# Editing a minibinder against a ketosteroid isomerase-like protein

The target is a ketosteroid isomerase-like protein from Pseudoclavibacter.

Target sequence: MSEAMSIAKRFTDTYSAAVTGRDKTAIMSLYAPDVRVFDLWSTWSHEGAESWGTSLDGWFDSIESGTHSATFTDLRAYGDHDVVVVESFVRYAWHSPEGEQEWMDNRLTWAIVQHKGEWVIAHEHTSAPVDAESGLVGTKRDVDAHHPNS

Starting binder sequence: ERLSFFPMFIGNLEELRLFMPPEEYERFEAFVREHYGDYLRYEDGRTYFVDDEGRPSYRMVRRILRAYNRSQ

Co-folded model of the target and the binder:
Amino acid sequence: MSEAMSIAKRFTDTYSAAVTGRDKTAIMSLYAPDVRVFDLWSTWSHEGAESWGTSLDGWFDSIESGTHSATFTDLRAYGDHDVVVVESFVRYAWHSPEGEQEWMDNRLTWAIVQHKGEWVIAHEHTSAPVDAESGLVGTKRDVDAHHPNS
Amino acid sequence: ERLSFFPMFIGNLEELRLFMPPEEYERFEAFVREHYGDYLRYEDGRTYFVDDEGRPSYRMVRRILRAYNRSQ
């Protein structure tokens, strides 16, 4: 396993565990103080960890019951000793106490750099495809990606 | 029929419209205005979901979506 892939696995594992535990401190420890986030929702960008942390508060505070998860799949990583780029699909899900699941899939890219000797996310970009015919945002990779071999 | 997506940071009706076919959106909007109208606030061209304190609330969005799904 390459060094880039080892860094990617550590970051995605830490992120996933922090989401399940609603551990904002753990998740924010992954980000540079001056991170720029291009998030799918609401605004063009979040400039700095303070802005992004406020959005994550909204996410974690939105749960009344059950649990959240974030699951990374098809992870790819490349780079050198100065910068690692990570690409993944990510499933954000809510799991009800009764066993129901609601989820949304995004595409995710991280640029991870060294800051004062520690690897941190300098940029996060998440996106979803928009269907040209309907104008709707795709939310489920397996379902929305079907087709049309028709 | 259930809406099966998970809106992480959606706080307004106009963004929700991007995630539902038009007929489903019309049913959803009608449901919201009938049962949760006190939790809508129009500001700057967008119709936000708010909590009991009048603040934008992602929790309220999820609560209302779940209530809508149960009503279907």

All structures and outcomes here are computed predictions, untested by experiment.

## Design 1: Met8Pro

After Met8Pro, the binder shows a predicted loss in affinity relative to the starting design, which remains the current lead. In the binder's N-terminal loop, Met8 lies against target Trp41, Trp59 and Tyr92. Proline reaches only Trp59, suggesting that it is too short or rigid to span this aromatic patch.

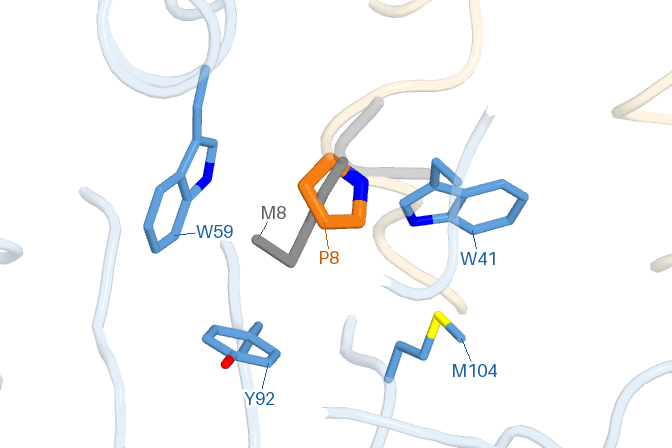
Met8Pro, with the old side chain gray, the new one orange, and target Trp41, Trp59, Tyr92 and Met104 blue. Only one of the repeated predictions is pictured each time, with dashes for its possible hydrogen bonds; the discussion ignores those that don't recur across predictions.

## Design 2: Phe9Met/Leu18Ala

With Phe9Met/Leu18Ala introduced, predicted affinity rises, and this design becomes the current lead. Binder Met9 keeps phenylalanine's contacts with target Trp41, Trp52, Ser55 and Trp59, but not those with Asp39 and Ser42. In the binder's first helix, Ala18 stops packing against target Val137 but retains their backbone hydrogen bond. Flexible methionine may fit better among the tryptophans, though neither edit can be credited alone.

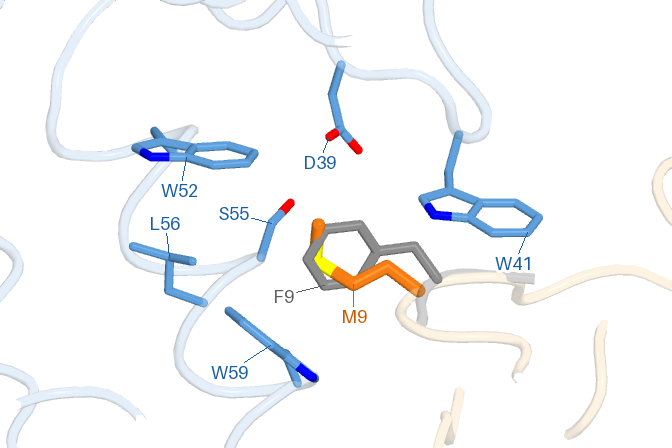
Phe9Met with target Trp41, Trp52, Ser55 and Trp59.

## Design 3: Met8Pro

The binder bearing Met8Pro, now alongside Met9, is predicted to bind far worse than the current lead. Proline touches target Trp41 and Trp59 but again misses Tyr92. Both backgrounds suggest that this position needs a longer reach.

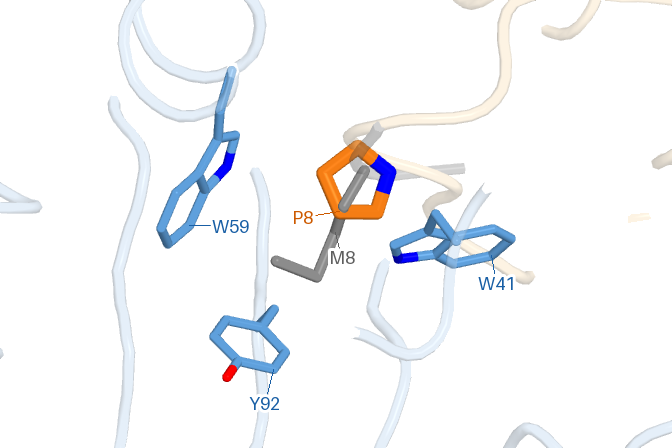
Met8Pro with target Trp41, Trp59 and Tyr92.

## Design 4: Ser4Asp/Pro21Leu/Arg46Glu

After Ser4Asp/Pro21Leu/Arg46Glu, the binder shows a large loss in computed affinity. Its loop residue Asp4 forms a salt bridge with target Lys140 in place of a backbone hydrogen bond, and its Leu21 still meets target Leu136. In the binder's second strand, Glu46 loses a marginal contact with target Ser42. Binder Phe5 and Met9 also leave target Thr139 and Trp52, respectively, hinting at a shifted loop.

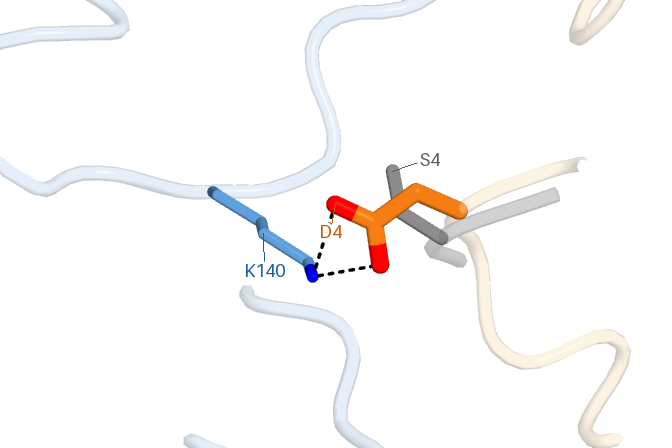
Ser4Asp with target Lys140.

## Design 5: Arg59Asn

With Arg59Asn introduced, modelled affinity falls sharply. From the binder's third helix, Arg59 hydrogen-bonds to the backbone of target Asp61 and Ile63 and rests against Ser62 and Glu64. Asparagine keeps only the Asp61 and Ser62 contacts. This acidic stretch of the target probably prefers a long, positive side chain.

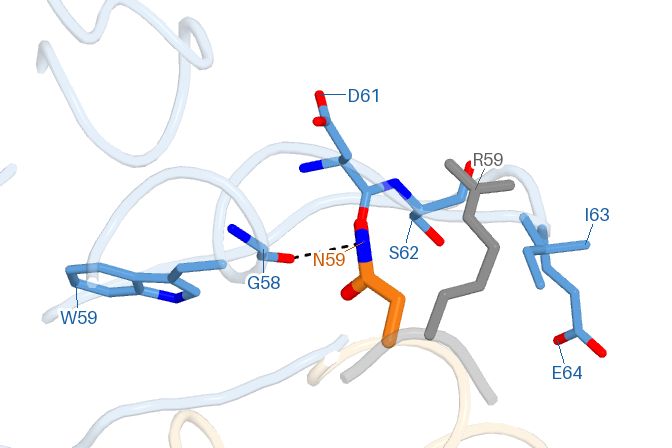
Arg59Asn with target Asp61, Ser62, Ile63 and Glu64.

## Design 6: Glu26Ala

The binder bearing Glu26Ala is expected to bind about as well as the current lead, and the edit is not kept. Neither side chain at this site in the binder's second helix makes lasting contact with the target, which likely explains the indifference.

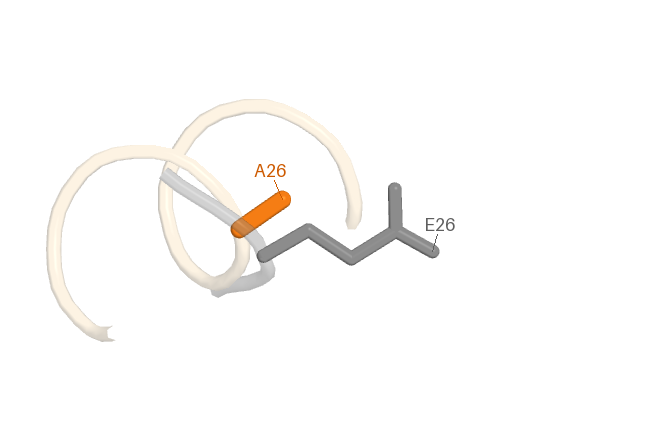
Glu26Ala, with no target residue near enough to draw.

## Design 7: Ile10Leu/Pro21Thr/Tyr48Ala

After Ile10Leu/Pro21Thr/Tyr48Ala, the binder gains predicted affinity, and all three edits carry forward. Its Leu10 lies against target Trp41 as isoleucine does, while its Thr21 only grazes target Leu136, where proline sits closer. Binder position 48, in the second strand, has no stable target contact either way. Binder Pro7 now meets target Trp41, and binder Met9 reaches target Leu56. The loop may be better seated, but the responsible edit is unknown.

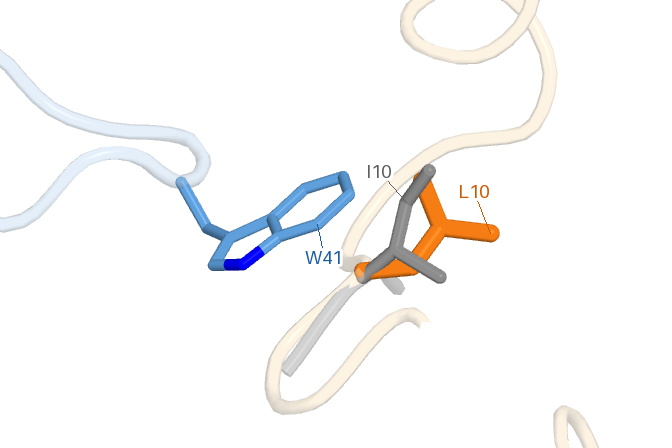
Ile10Leu with target Trp41.

## Design 8: Ser4Leu/Phe5Asn/Met9Leu

With Ser4Leu/Phe5Asn/Met9Leu introduced, computed affinity drops steeply. Binder Leu4 loses the hydrogen bond to target Lys140, and binder Asn5 trades target Thr139 for Glu102. Binder Leu9 preserves most of methionine's packing. The backbone hydrogen bond between binder Phe6 and target Trp103 also disappears, so the edits together may dislodge the start of the loop.

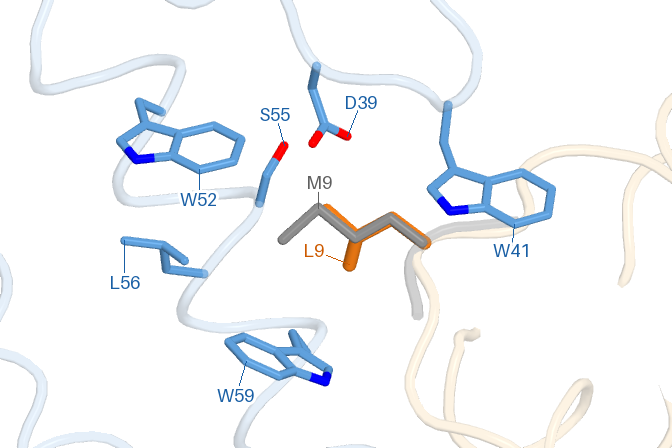
Met9Leu with target Trp41, Trp52, Leu56 and Trp59.

## Design 9: Ser4Asp

The binder bearing Ser4Asp alone is predicted to bind better than the current lead and replaces it. Binder Asp4 keeps the backbone hydrogen bond to target Lys140, and binder Asn69 gains a hydrogen bond to target Glu102. A negative charge near the lysine plausibly helps, although no salt bridge appears. The loss in Design 4 may therefore stem from its other edits or its different background.

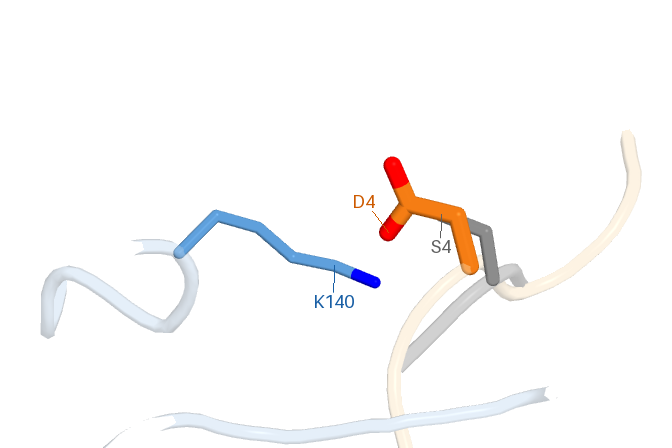
Ser4Asp with target Lys140.

## Design 10: Phe5Lys/Thr21Lys/Asn69Ser

After Phe5Lys/Thr21Lys/Asn69Ser, the binder shows a large predicted loss in affinity. In the current lead, these positions respectively lie against target Thr139, brush Leu136 and hydrogen-bond to Glu102. The variant cannot be placed reliably on the target, so its contacts are unknown. Putting a charge where a nonpolar ring packs is one possible cost.

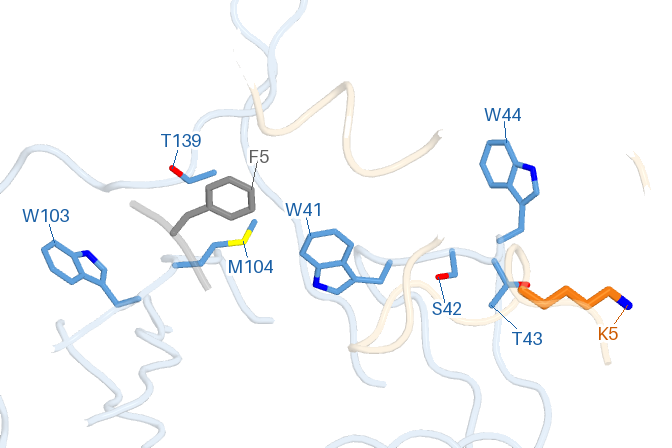
Phe5Lys, laid onto the earlier design's pose, with target Trp41, Trp103, Met104 and Thr139.

## Design 11: Phe5Ile

With Phe5Ile introduced, modelled affinity falls. Binder Phe5 rests on target Thr139, whereas isoleucine finds no stable partner. Binder Arg2 also loses its salt bridge to target Glu102, and binder Phe6 leaves target His68. Hydrophobicity alone seems insufficient here, and the ring's reach or flat shape may matter.

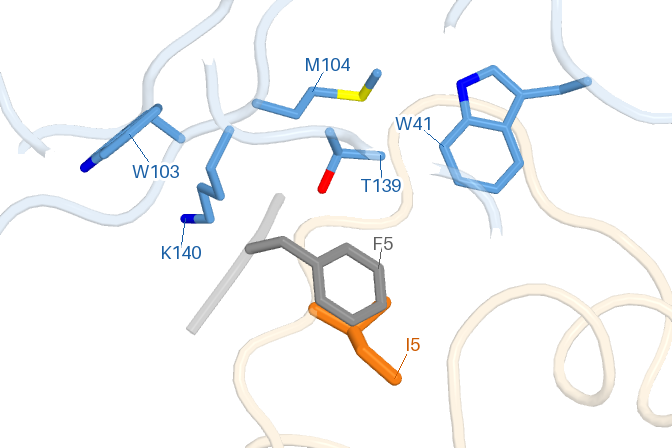
Phe5Ile with target Trp103, Met104, Thr139 and Lys140.

## Design 12: Asp4Gln/Leu10Ser/Arg66Met

The binder bearing Asp4Gln/Leu10Ser/Arg66Met is expected to bind far worse than the current lead. The edited positions keep their respective target partners, Lys140, Trp41 and Trp94. However, binder Phe5 moves from target Thr139 to Trp94 and Glu102, and binder Phe6 loses target His68 and Tyr92. Removing two charges and a hydrophobic side chain together appears to rearrange the loop.

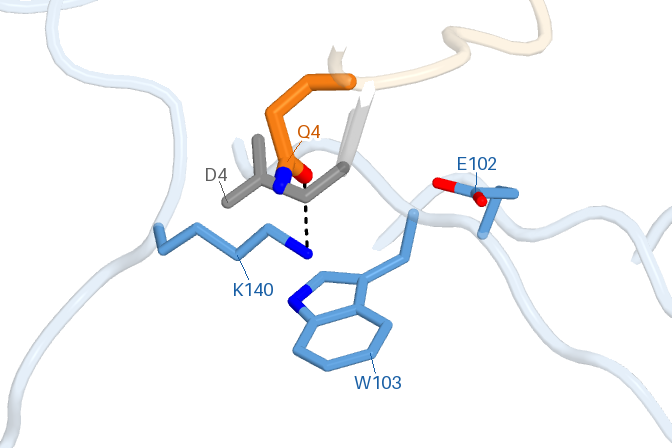
Asp4Gln with target Glu102, Trp103 and Lys140.

## Design 13: Arg59Tyr

After Arg59Tyr, the binder shows a large loss in computed affinity. Tyrosine lies against target Asp61, Ile63 and Glu64 but lacks arginine's hydrogen bond to the Asp61 backbone and its salt bridge with Glu64. Taken with the asparagine result, this suggests that neither bulk nor neutral polarity can stand in for arginine's charged tip.

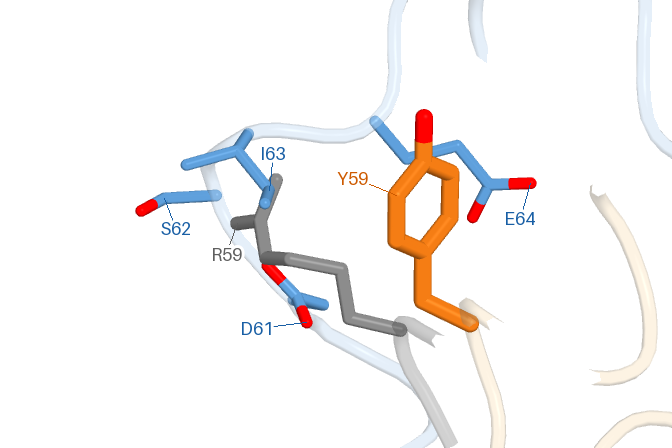
Arg59Tyr with target Asp61, Ser62, Ile63 and Glu64.

## Design 14: Phe5Ile/Met9Lys/Leu10Ile

With Phe5Ile/Met9Lys/Leu10Ile introduced, predicted affinity falls sharply. Binder Lys9 forms a salt bridge with target Asp39 and a hydrogen bond with Ser55 but abandons Trp52 and Trp59. Binder Ile5 again lacks a partner, while binder Ile10 stays on target Trp41. The loss exceeds that of Phe5Ile alone, perhaps because the salt bridge cannot repay the cost of placing a charge in an aromatic pocket.

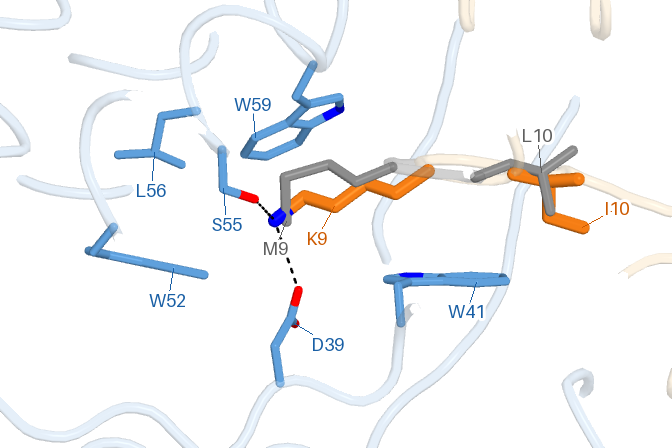
Met9Lys/Leu10Ile with target Asp39, Trp41, Trp52, Ser55 and Trp59.

## Design 15: Tyr58Phe

The binder bearing Tyr58Phe is predicted to bind worse than the current lead. Without its hydroxyl, this third-helix ring still meets target Ser55 and Gly58 and adds Trp59, so local contacts do not explain the result. Farther away, binder Arg2 and Phe5 lose target Glu102 and Thr139, respectively.

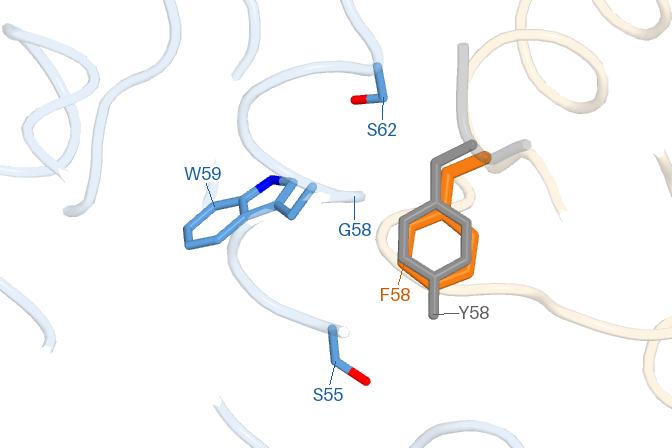
Tyr58Phe with target Ser55, Gly58, Trp59 and Ser62.

## Design 16: Asp4Trp/Met9Asn

After Asp4Trp/Met9Asn, the binder shows a large loss in modelled affinity. Binder Trp4 merely skims target Lys140, without the backbone hydrogen bond. Binder Asn9 keeps target Trp41 but loses Trp52, Ser55 and Trp59, probably being too short and polar for the pocket. Either edit could account for the loss.

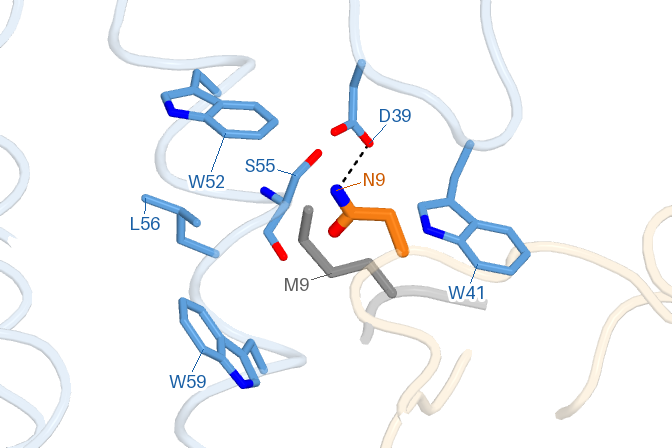
Met9Asn with target Trp41, Trp52, Ser55 and Trp59.

## Design 17: Arg62Lys

With Arg62Lys introduced, computed affinity falls. In the binder's third helix, Arg62 lies against target Trp94 and forms a salt bridge with Glu102. Lysine instead hydrogen-bonds to target Ser62 and His68. Since charge is conserved, arginine's flat guanidinium group may be what engages ring and carboxylate together.

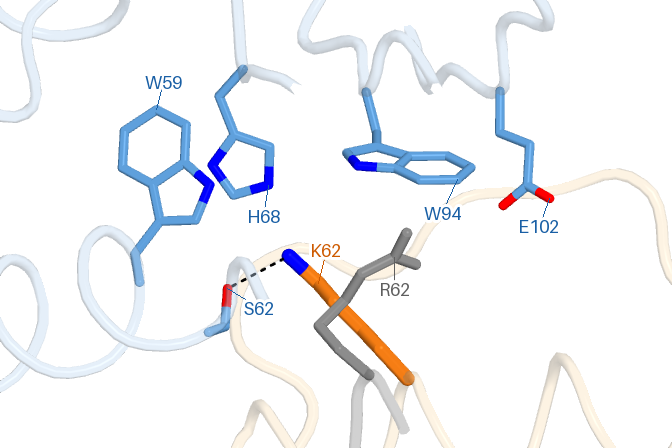
Arg62Lys with target Ser62, His68, Trp94 and Glu102.

## Design 18: Met8Tyr/Arg62Val/Asn69Gln

The binder bearing Met8Tyr/Arg62Val/Asn69Gln is expected to bind worse than the current lead. Binder Tyr8 retains target Trp59 and Tyr92, and binder Gln69 retains the hydrogen bond to target Glu102. Binder Val62 gives up target Trp94 and Glu102 for Ser62. That echoes the lysine result, although valine's effect is not isolated.

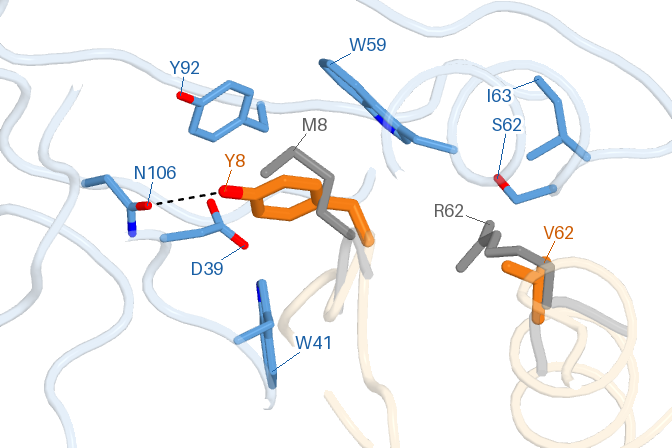
Met8Tyr/Arg62Val with target Trp41, Trp59, Ser62 and Tyr92.

## Design 19: Pro7Val/Arg59Val

After Pro7Val/Arg59Val, the binder shows a large predicted loss in affinity. Binder position 7 switches from target Trp41 to Tyr92. Binder Val59 still touches target Ser62 and Glu64 but makes neither arginine's hydrogen bond nor its salt bridge. This fits the other replacements of that arginine, though losing proline's rigidity may contribute.

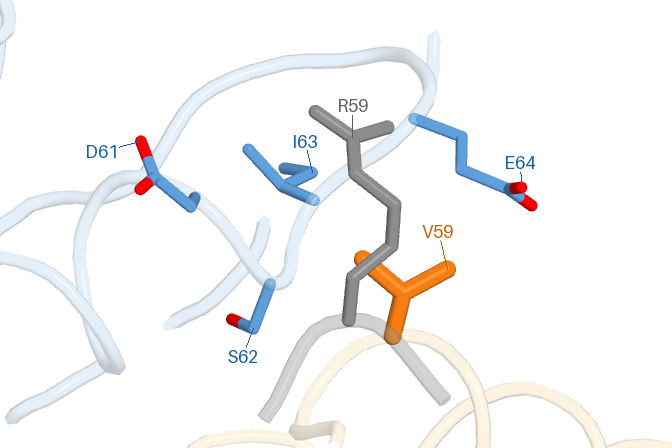
Arg59Val with target Asp61, Ser62, Ile63 and Glu64.

## The resulting binder

The best overall is Design 9, carrying Ser4Asp/Phe9Met/Ile10Leu/Leu18Ala/Pro21Thr/Tyr48Ala. It is predicted to bind far better than the starting design, and its interface is modelled with confidence.

Final binder sequence: ERLDFFPMMLGNLEELRAFMTPEEYERFEAFVREHYGDYLRYEDGRTAFVDDEGRPSYRMVRRILRAYNRSQ

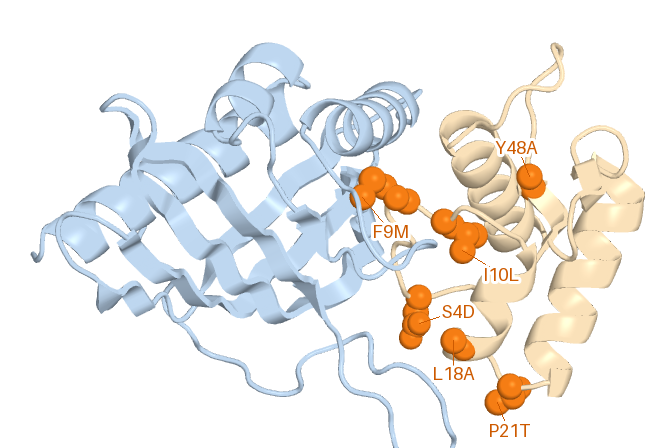
The final complex, with the target pale blue, the binder pale orange and side chains that differ from the start as orange spheres.

## What the predictions favor

The predictions favor a binder loop that spreads nonpolar side chains over the target's aromatic surface. Binder Met8 reaches target Trp59 and Tyr92, binder Met9 sits among target Trp41, Trp52 and Trp59, and binder Pro7, Leu10 and Phe19 lie against target Trp41. Binder Phe6, never edited, nestles among target His68, Tyr92 and Trp94 and pairs with the Trp103 backbone. Just before it, the binder does best with phenylalanine at position 5 and aspartate at position 4, beside target Thr139 and Lys140.

On the binder's third helix, they favor arginine at position 59 for the target's acidic Asp61 to Glu64 stretch, arginine at position 62 for target Trp94 and Glu102, and tyrosine at position 58.

The binder edits most clearly disfavored, each tested alone, are proline at 8, isoleucine at 5, phenylalanine at 58, neutral replacements at 59 and lysine at 62. Polar or charged residues at binder positions 5 and 9 also look best avoided, although that evidence comes only from combined edits.